An aspartate flanked by two glycines, in a loop between strands, marks this site on a polyketide cyclase from Paenibacillus flagellatus. Nearby lie a tyrosine, a tryptophan and several charged side chains.

Target sequence, possibly one domain of the protein: MSVLQALTVTVTIARPPQEVYDYAREERNFAAWTTSFSRSIRQEDDWWIVETDEDPVYIRFVPRNDYGILDHEARVGDGSIVWNRMRVVPNGSGSEVLFTLFRQPDVSEAKFAEDAGMVRRDLETLRRVLEG

Starting minibinder, 94 residues: PVNREELREALREVFANAPHAELLTPEIATRAIEKLIDRIERAGVPVDGAIIREEIGRLLSDPRRAEFIFEQLRRHFGDDPIVLQGLVKFLRRR

Modelled complex:
């Protein structure tokens, strides 16, 4: 049994949870808030293709649900998969959005910290878009 | 420089033996293999049949990766540039 280093990044958003969920779950909005990662997004069948500064990434969310779960898989062209574990929960009358990163064995601590910084910035962008 | 026939034979073998091989018709598999060899040549990646069998064989032995790769190749009639380039990068990184 092995476990990976984990870090959960959060943002508080002063909007009702359903509003935050609906916005973030809409794939067409993905690149509007994931600005540290995504340059553009387009649909191809049941996959969404995200252009990045590096390799393109196939994105697919879990089915819409009433639990605030925004988990999505990300695959690159060689079929490698990363699951992004994300969710929206109530915080009073507003929302808390959580994103958990797991450090893969071939990822340095410095690179992991960089990835966490990108996620933090993108979650802040999500807040800004929704609260603006 | 690559030996195209050697690579072709190795790729045929690993595609045919992989999980979810039935997702590709022989026509699509042949087209995908030729496109991949073209990209390997253009990229100057130093591979031979043994490297293909070992590296691509290992990659495709994972049923979830094989299913994803073959379904994308099926949908694009063997010419999915993201998948084909991903496989070239996989070989280059070894």
């Amino acid at each position: 049994m092995s476990v990976l280093q984990a870090l959960t990044v959060t943002v508080t958003i002063a909007r009702p949870p359903q509003e935050v969920y609906d916005y973030a779950r809409e794939e067409r909005n993905f690149a509007a808030w994931t600005t540290s990662f995504s340059r553009s997004i387009r649909q191809e069948d049941d996959w969404w293709i995200v252009e990045t500064d590096e390799d393109p990434v196939y994105i697919r969310f879990v089915p819409r649900n009433d639990y605030g779960i925004l988990d999505h898989e990300a695959r690159v062209g060689d079929g490698s998969i990363v699951w992004n574990r994300m969710r929206v929960v109530p915080n009073g009358s507003g929302s808390e959005v959580l994103f958990t990163l797991f450090r893969q064995p071939d990822v340095s601590e410095a690179k992991f910290a960089e990835d966490a910084g990108m996620v933090r910035r993108d979650l802040e962008t999500l807040r800004r878009v929704l609260e603006g | 420089p690559v030996n195209r026939e050697e690579l072709r034979e190795a790729l045929r073998e690993v595609f045919a033996n992989a999980p979810h091989a039935e997702l590709l018709t022989p026509e699509i598999a042949t087209r995908a293999i030729e496109k991949l060899i073209d990209r390997i040549e253009r990229a100057g990646v130093p591979v031979d049949g043994a490297i293909i069998r070992e590296e691509i064989g290992r990659l495709l032995s994972d049923p979830r990766r094989a299913e994803f790769i073959f379904e994308q190749l099926r949908r694009h009639f063997g010419d999915d540039p993201i998948v084909l380039q991903g496989l070239v990068k996989f070989l280059r990184r070894r």

Every structure and every verdict on binding here came from computation, with no experimental measurement behind it. The binder met the target through its fourth and fifth helices and the loop joining them. Each step was made on the incumbent, the best design up to that point, and compared with it. All substitutions were in the binder.

Step 1 combined F68N with D80W and was predicted to destabilize the complex. Phe68, in helix 4, had rested against the target's Trp47, Tyr58, Arg75 and Gly79. Asn68 hydrogen-bonded to Tyr58, Arg75 and the Gly79 backbone but no longer reached Trp47. In the loop, Trp80 exchanged the aspartate's hydrogen bond to Tyr58 for packing there and a hydrogen bond to the target's Glu44. The binder's Arg64 also lost a backbone hydrogen bond with target Arg75. The new polar contacts may have been poor compensation for an aromatic ring.

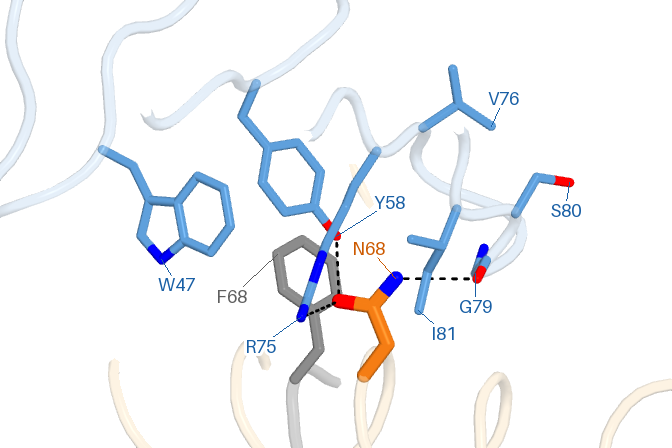
F68N beside target Trp47, Tyr58, Arg75 and Gly79, with the old side chain gray, the new one orange and target residues blue. In every panel, a dashed line is a polar contact in that particular model; the text counts only contacts that most of the models share.

Step 2, R65Y with K89N, was expected to hurt badly, and no reliable binding arrangement emerged. Arg65, in helix 4, had gripped the target loop, forming a salt bridge and a backbone hydrogen bond with Asp78, lying against Gly79 and hydrogen-bonding to Ser80. Lys89, in helix 5, had paired with target Asp55. Both replacements were neutral, so either lost charge could have mattered.

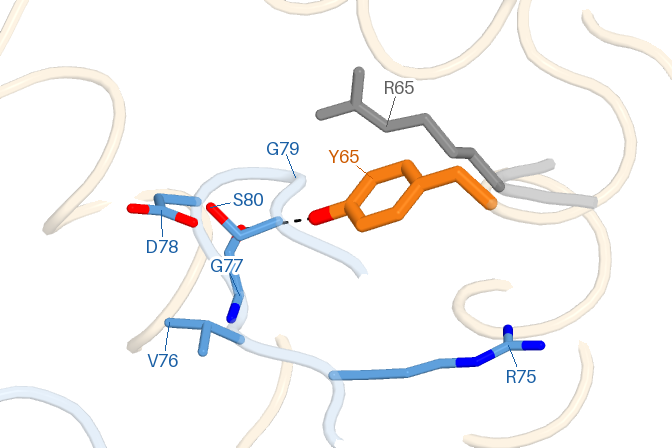
R65Y near target Asp78, Gly79 and Ser80.

F68I, alone in step 3, was predicted to destabilize the complex severely. The variant could not be placed on the target with confidence. Isoleucine is hydrophobic but shorter and branched, which suggested that hydrophobicity could not stand in for a flat ring spanning the target's Trp47, Tyr58 and Arg75.

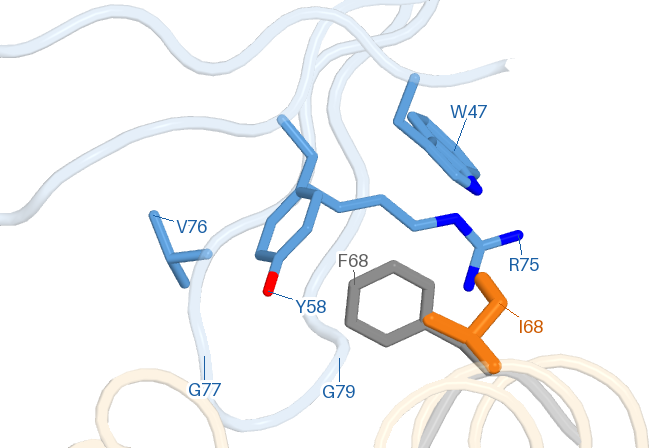
F68I laid onto the earlier design's pose, near target Trp47, Tyr58 and Arg75.

In step 4, R65K and R75E were expected to do serious harm, leaving the docking uncertain. Lysine kept the charge at 65 but lacked the guanidinium group, which can donate hydrogen bonds in several directions. The binder's own Arg75, in helix 4, had formed salt bridges with target Asp45 and Asp46, and glutamate would be expected to repel them. The two effects could not be separated.

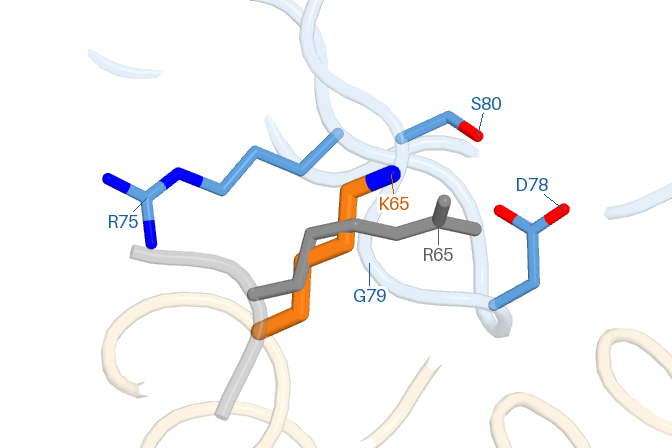
R65K near target Asp78, Gly79 and Ser80.

Step 5 tried F68E, and a large destabilization was predicted. Again there was no dependable model of the complex. Although the target's Arg75 offered a possible charge partner, glutamate presumably could not replace the ring's packing against Trp47 and Tyr58.

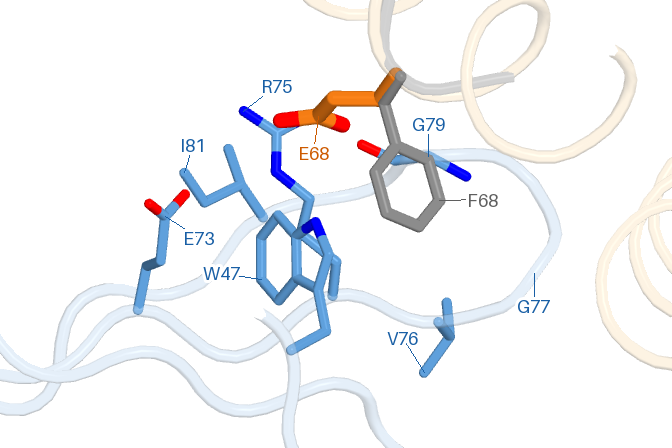
F68E laid onto the earlier design's pose, near target Trp47, Arg75 and Gly79.

Pairing F68Y with Q72L in step 6 was expected to hurt greatly, with no credible bound structure. Tyrosine added only a hydroxyl to the ring, while leucine replaced a polar helix 4 residue that had leaned on target Tyr58. The hydroxyl may have lacked room, or leucine may have suited the nearby acidic residues poorly, but no contacts were available to decide.

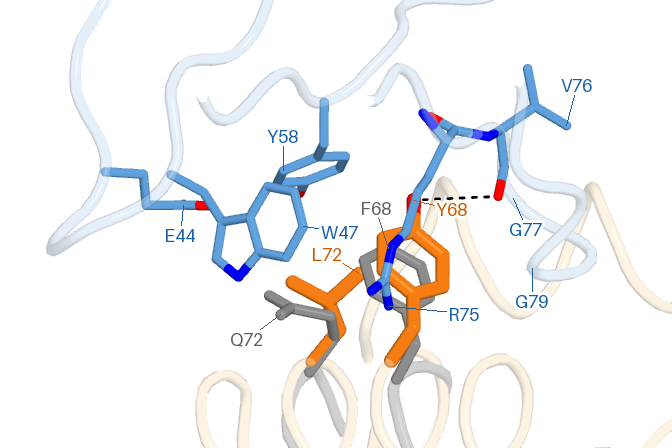
F68Y and Q72L near target Glu44, Trp47 and Tyr58.

Step 7 made R64E and I82A, which together were predicted to destabilize the complex strongly. In helix 4, Glu64 turned a like-charge encounter with target Arg75 into a salt bridge. In helix 5, however, Ile82 had covered the target's Ile49, Pro56 and Tyr58, whereas alanine touched only Pro56. The binder's Asp80 also lost its hydrogen bond to Tyr58. Reduced hydrophobic packing seemed the likelier cause, though neither substitution was tested alone.

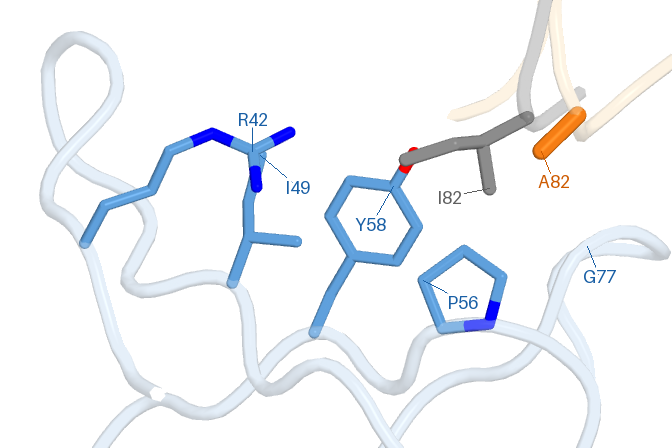
I82A near target Ile49, Pro56 and Tyr58.

With R65W and F68D, step 8 was also expected to hurt badly, and the binder found no convincing placement. Tryptophan could not reproduce arginine's salt bridge to target Asp78, and aspartate put a small charged group where a ring had met Trp47 and Tyr58. Either change might have been enough.

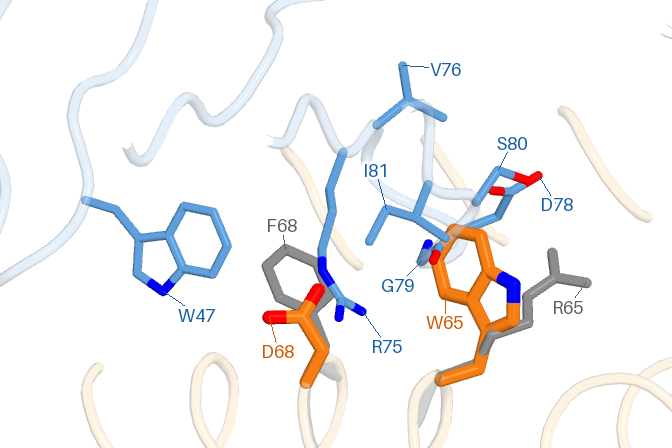
F68D and R65W laid onto the earlier design's pose, near target Trp47, Arg75 and Asp78.

Step 9 joined D80W to I82M and was predicted to destabilize the complex. Trp80 kept a hydrogen bond to target Tyr58, and Met82 packed against Ile49, Pro56 and Tyr58 as isoleucine had. The binder's Arg64 moved away from the charge of target Arg75 and onto target Ile81. These contacts did not explain the setback.

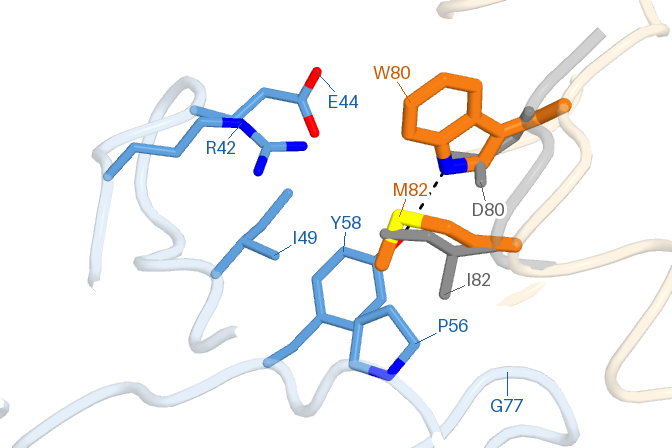
I82M and D80W near target Glu44, Ile49, Pro56 and Tyr58.

A large loss of stability was predicted for L59V with R65H in step 10, which gave no trustworthy docking. Leu59, in helix 3, had only grazed target Asp78, while Arg65 had engaged it closely. Histidine is shorter and usually uncharged, making it the more plausible culprit, although valine could have disturbed the binder's own packing.

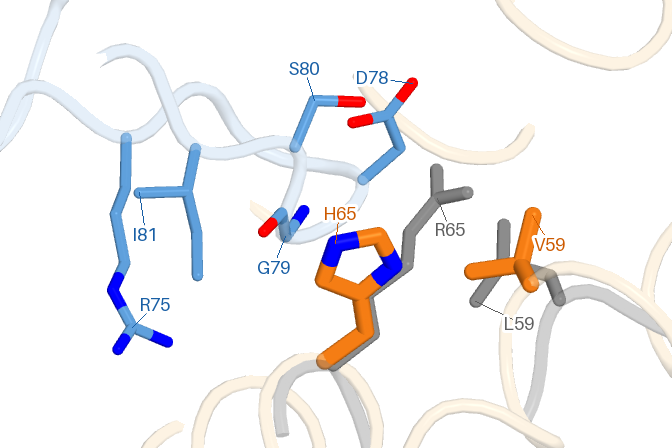
R65H and L59V near target Asp78, Gly79 and Ser80.

Step 11, F68H plus I82V, was expected to hurt severely, and the bound arrangement was unresolved. Histidine offered a smaller, more polar ring to the target's Trp47 and Tyr58, and valine offered one carbon fewer to Ile49, Pro56 and Tyr58. Trimming the packing on both sides of Tyr58 may have been too much.

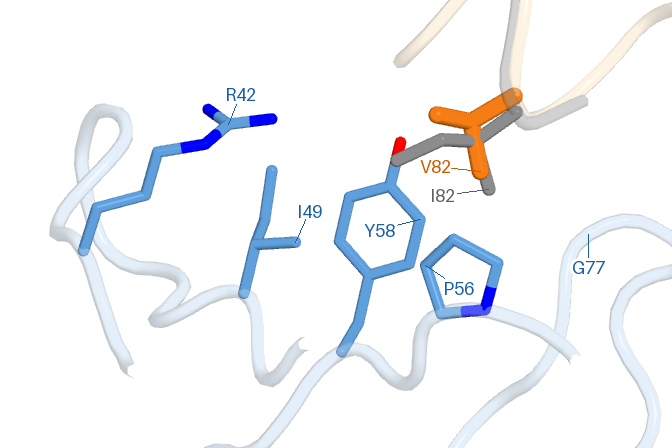
I82V laid onto the earlier design's pose, near target Ile49, Pro56 and Tyr58.

Q72R, the only substitution in step 12, was predicted to stabilize the complex. Arginine preserved glutamine's packing against target Tyr58 and added salt bridges to Glu44 and Asp45. Its long chain apparently suited a spot where an aromatic surface bordered an acidic patch. The binder's Arg75 lost its salt bridge to target Asp46, but the balance was favorable, and this design became the incumbent.

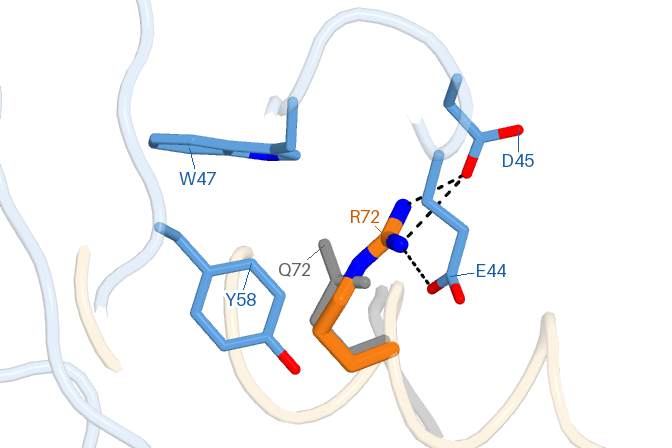
Q72R near target Glu44, Asp45 and Tyr58.

Step 13 introduced G86E, which was expected to hurt greatly and left no well-defined complex. Gly86, in helix 5, had just brushed the target's Gly77 and Asp78. Glutamate probably crowded that loop, repelled Asp78, or both. A residue with little contact can still matter by leaving space.

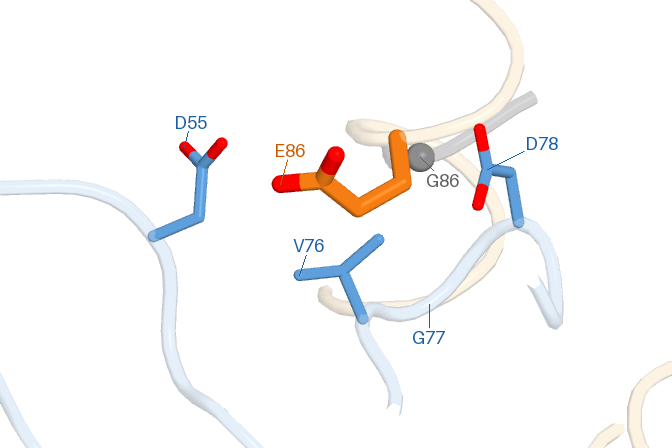
G86E near target Asp55, Gly77 and Asp78.

In step 14, R64E and K89R were predicted to leave stability about unchanged. Glu64 again replaced repulsion from target Arg75 with a salt bridge, and Arg89 retained lysine's packing and salt bridge with Asp55. The binder's Phe90 also came to rest on target Asp78. The contacts looked favorable and did not explain the tie, and neither substitution was carried forward from this step.

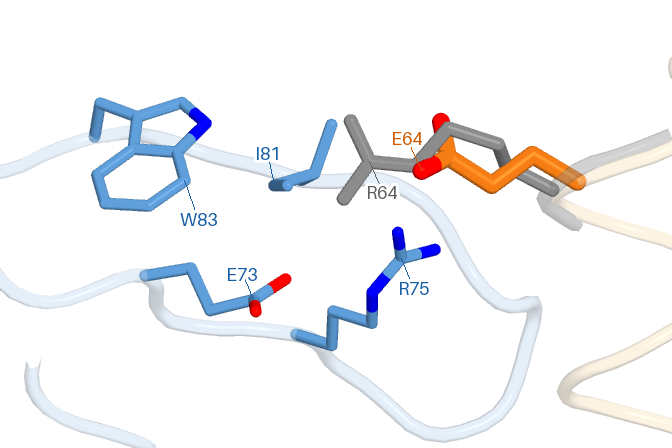
R64E near target Glu73, Arg75 and Ile81.

Step 15 paired D80Y with V83L, and the prediction was strong destabilization, without a dependable bound structure. In this incumbent, Asp80 sat near the like charge of target Glu44, and Val83, in helix 5, lightly touched Tyr58 and Gly77. Removing a repulsion might seem attractive, but both replacements were bulkier and may have crowded the interface or altered the turn into helix 5.

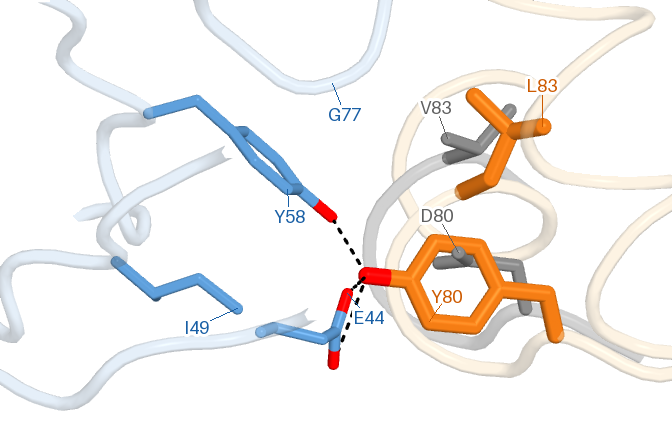
D80Y and V83L near target Glu44, Tyr58 and Gly77.

R75Q in step 16 was expected neither to help nor to hurt. Glutamine still packed against target Asp45 but gave up the salt bridge. That charge pair seemed dispensable, perhaps because the binder's Arg72 already engaged the same aspartate. The incumbent kept its arginine.

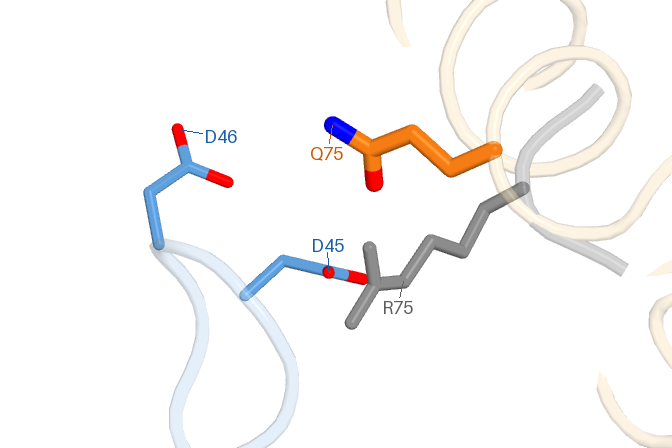
R75Q near target Asp45 and Asp46.

Step 17 combined R64E with F77G and was predicted to stabilize the complex. Glu64 formed its salt bridge to target Arg75, while loop position 77 had no consistent target contact before or after. The binder's Arg75 gained packing on target Glu44, and Phe90 on Asp78. Glycine may have let the loop settle differently, but the contacts did not show this, and the credit belonged to the pair. Both substitutions joined Q72R in the new incumbent.

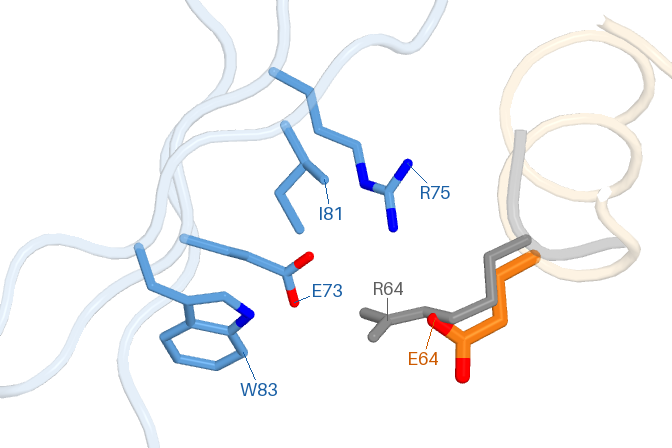
R64E near target Glu73, Arg75 and Ile81.

Step 18 tested R65L alone and was expected to hurt badly, as the binder lost any convincing position on the target. Arg65 had held its salt bridge and backbone hydrogen bond to target Asp78 while lying along Gly79 and Ser80. Leucine could supply neither polar interaction, which gave the clearest evidence that the arginine itself mattered.

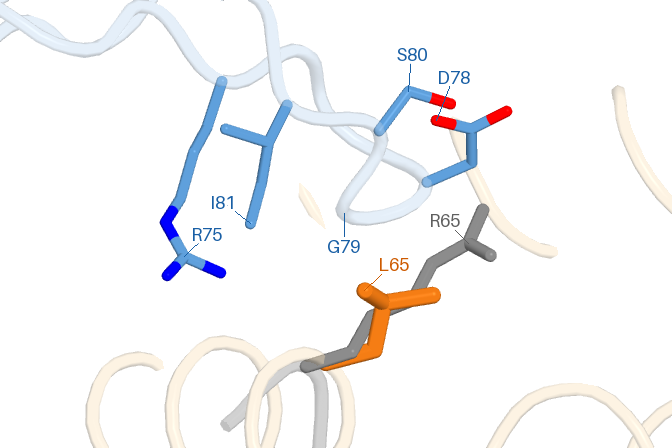
R65L near target Asp78, Gly79 and Ser80.

The best design overall came from step 17 and carried R64E, Q72R and F77G. Its interface was modelled with confidence, and it was predicted to form a much more stable complex than the starting design.

Final sequence: PVNREELREALREVFANAPHAELLTPEIATRAIEKLIDRIERAGVPVDGAIIREEIGRLLSDPERAEFIFERLRRHGGDDPIVLQGLVKFLRRR

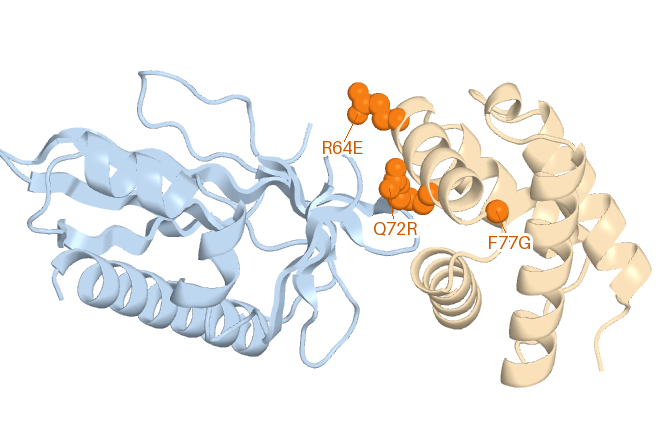
The whole final complex, with the target pale blue, the binder pale orange and side chains that differ from the start as orange spheres.

Taken together, the predictions favored a binder anchored by Arg65 on the target's Asp78 loop and by Phe68 against its Trp47, Tyr58, Arg75 and Gly79. Every variant that replaced either residue fared worse, though often alongside another substitution. In the final model, the binder's Ile69, Leu87 and Phe90 also packed around Asp78, and Arg93 formed another salt bridge to it. Isoleucine was the preferred cover at 82 for the target's Ile49, Pro56 and Tyr58, judging from paired substitutions.

Around that core, the predictions favored complementary charge: arginine at 72 for the target's Glu44 and Asp45, and lysine or arginine at 89 for Asp55. Glutamate at 64 suited target Arg75, but accompanied a gain only with Gly77 in the binder. Position 75 tolerated neutral glutamine once Arg72 was present. The things to avoid were replacing either anchor, shrinking Ile82, putting a bulky or acidic side chain in place of Gly86 and, less certainly, placing a large aromatic residue at 80.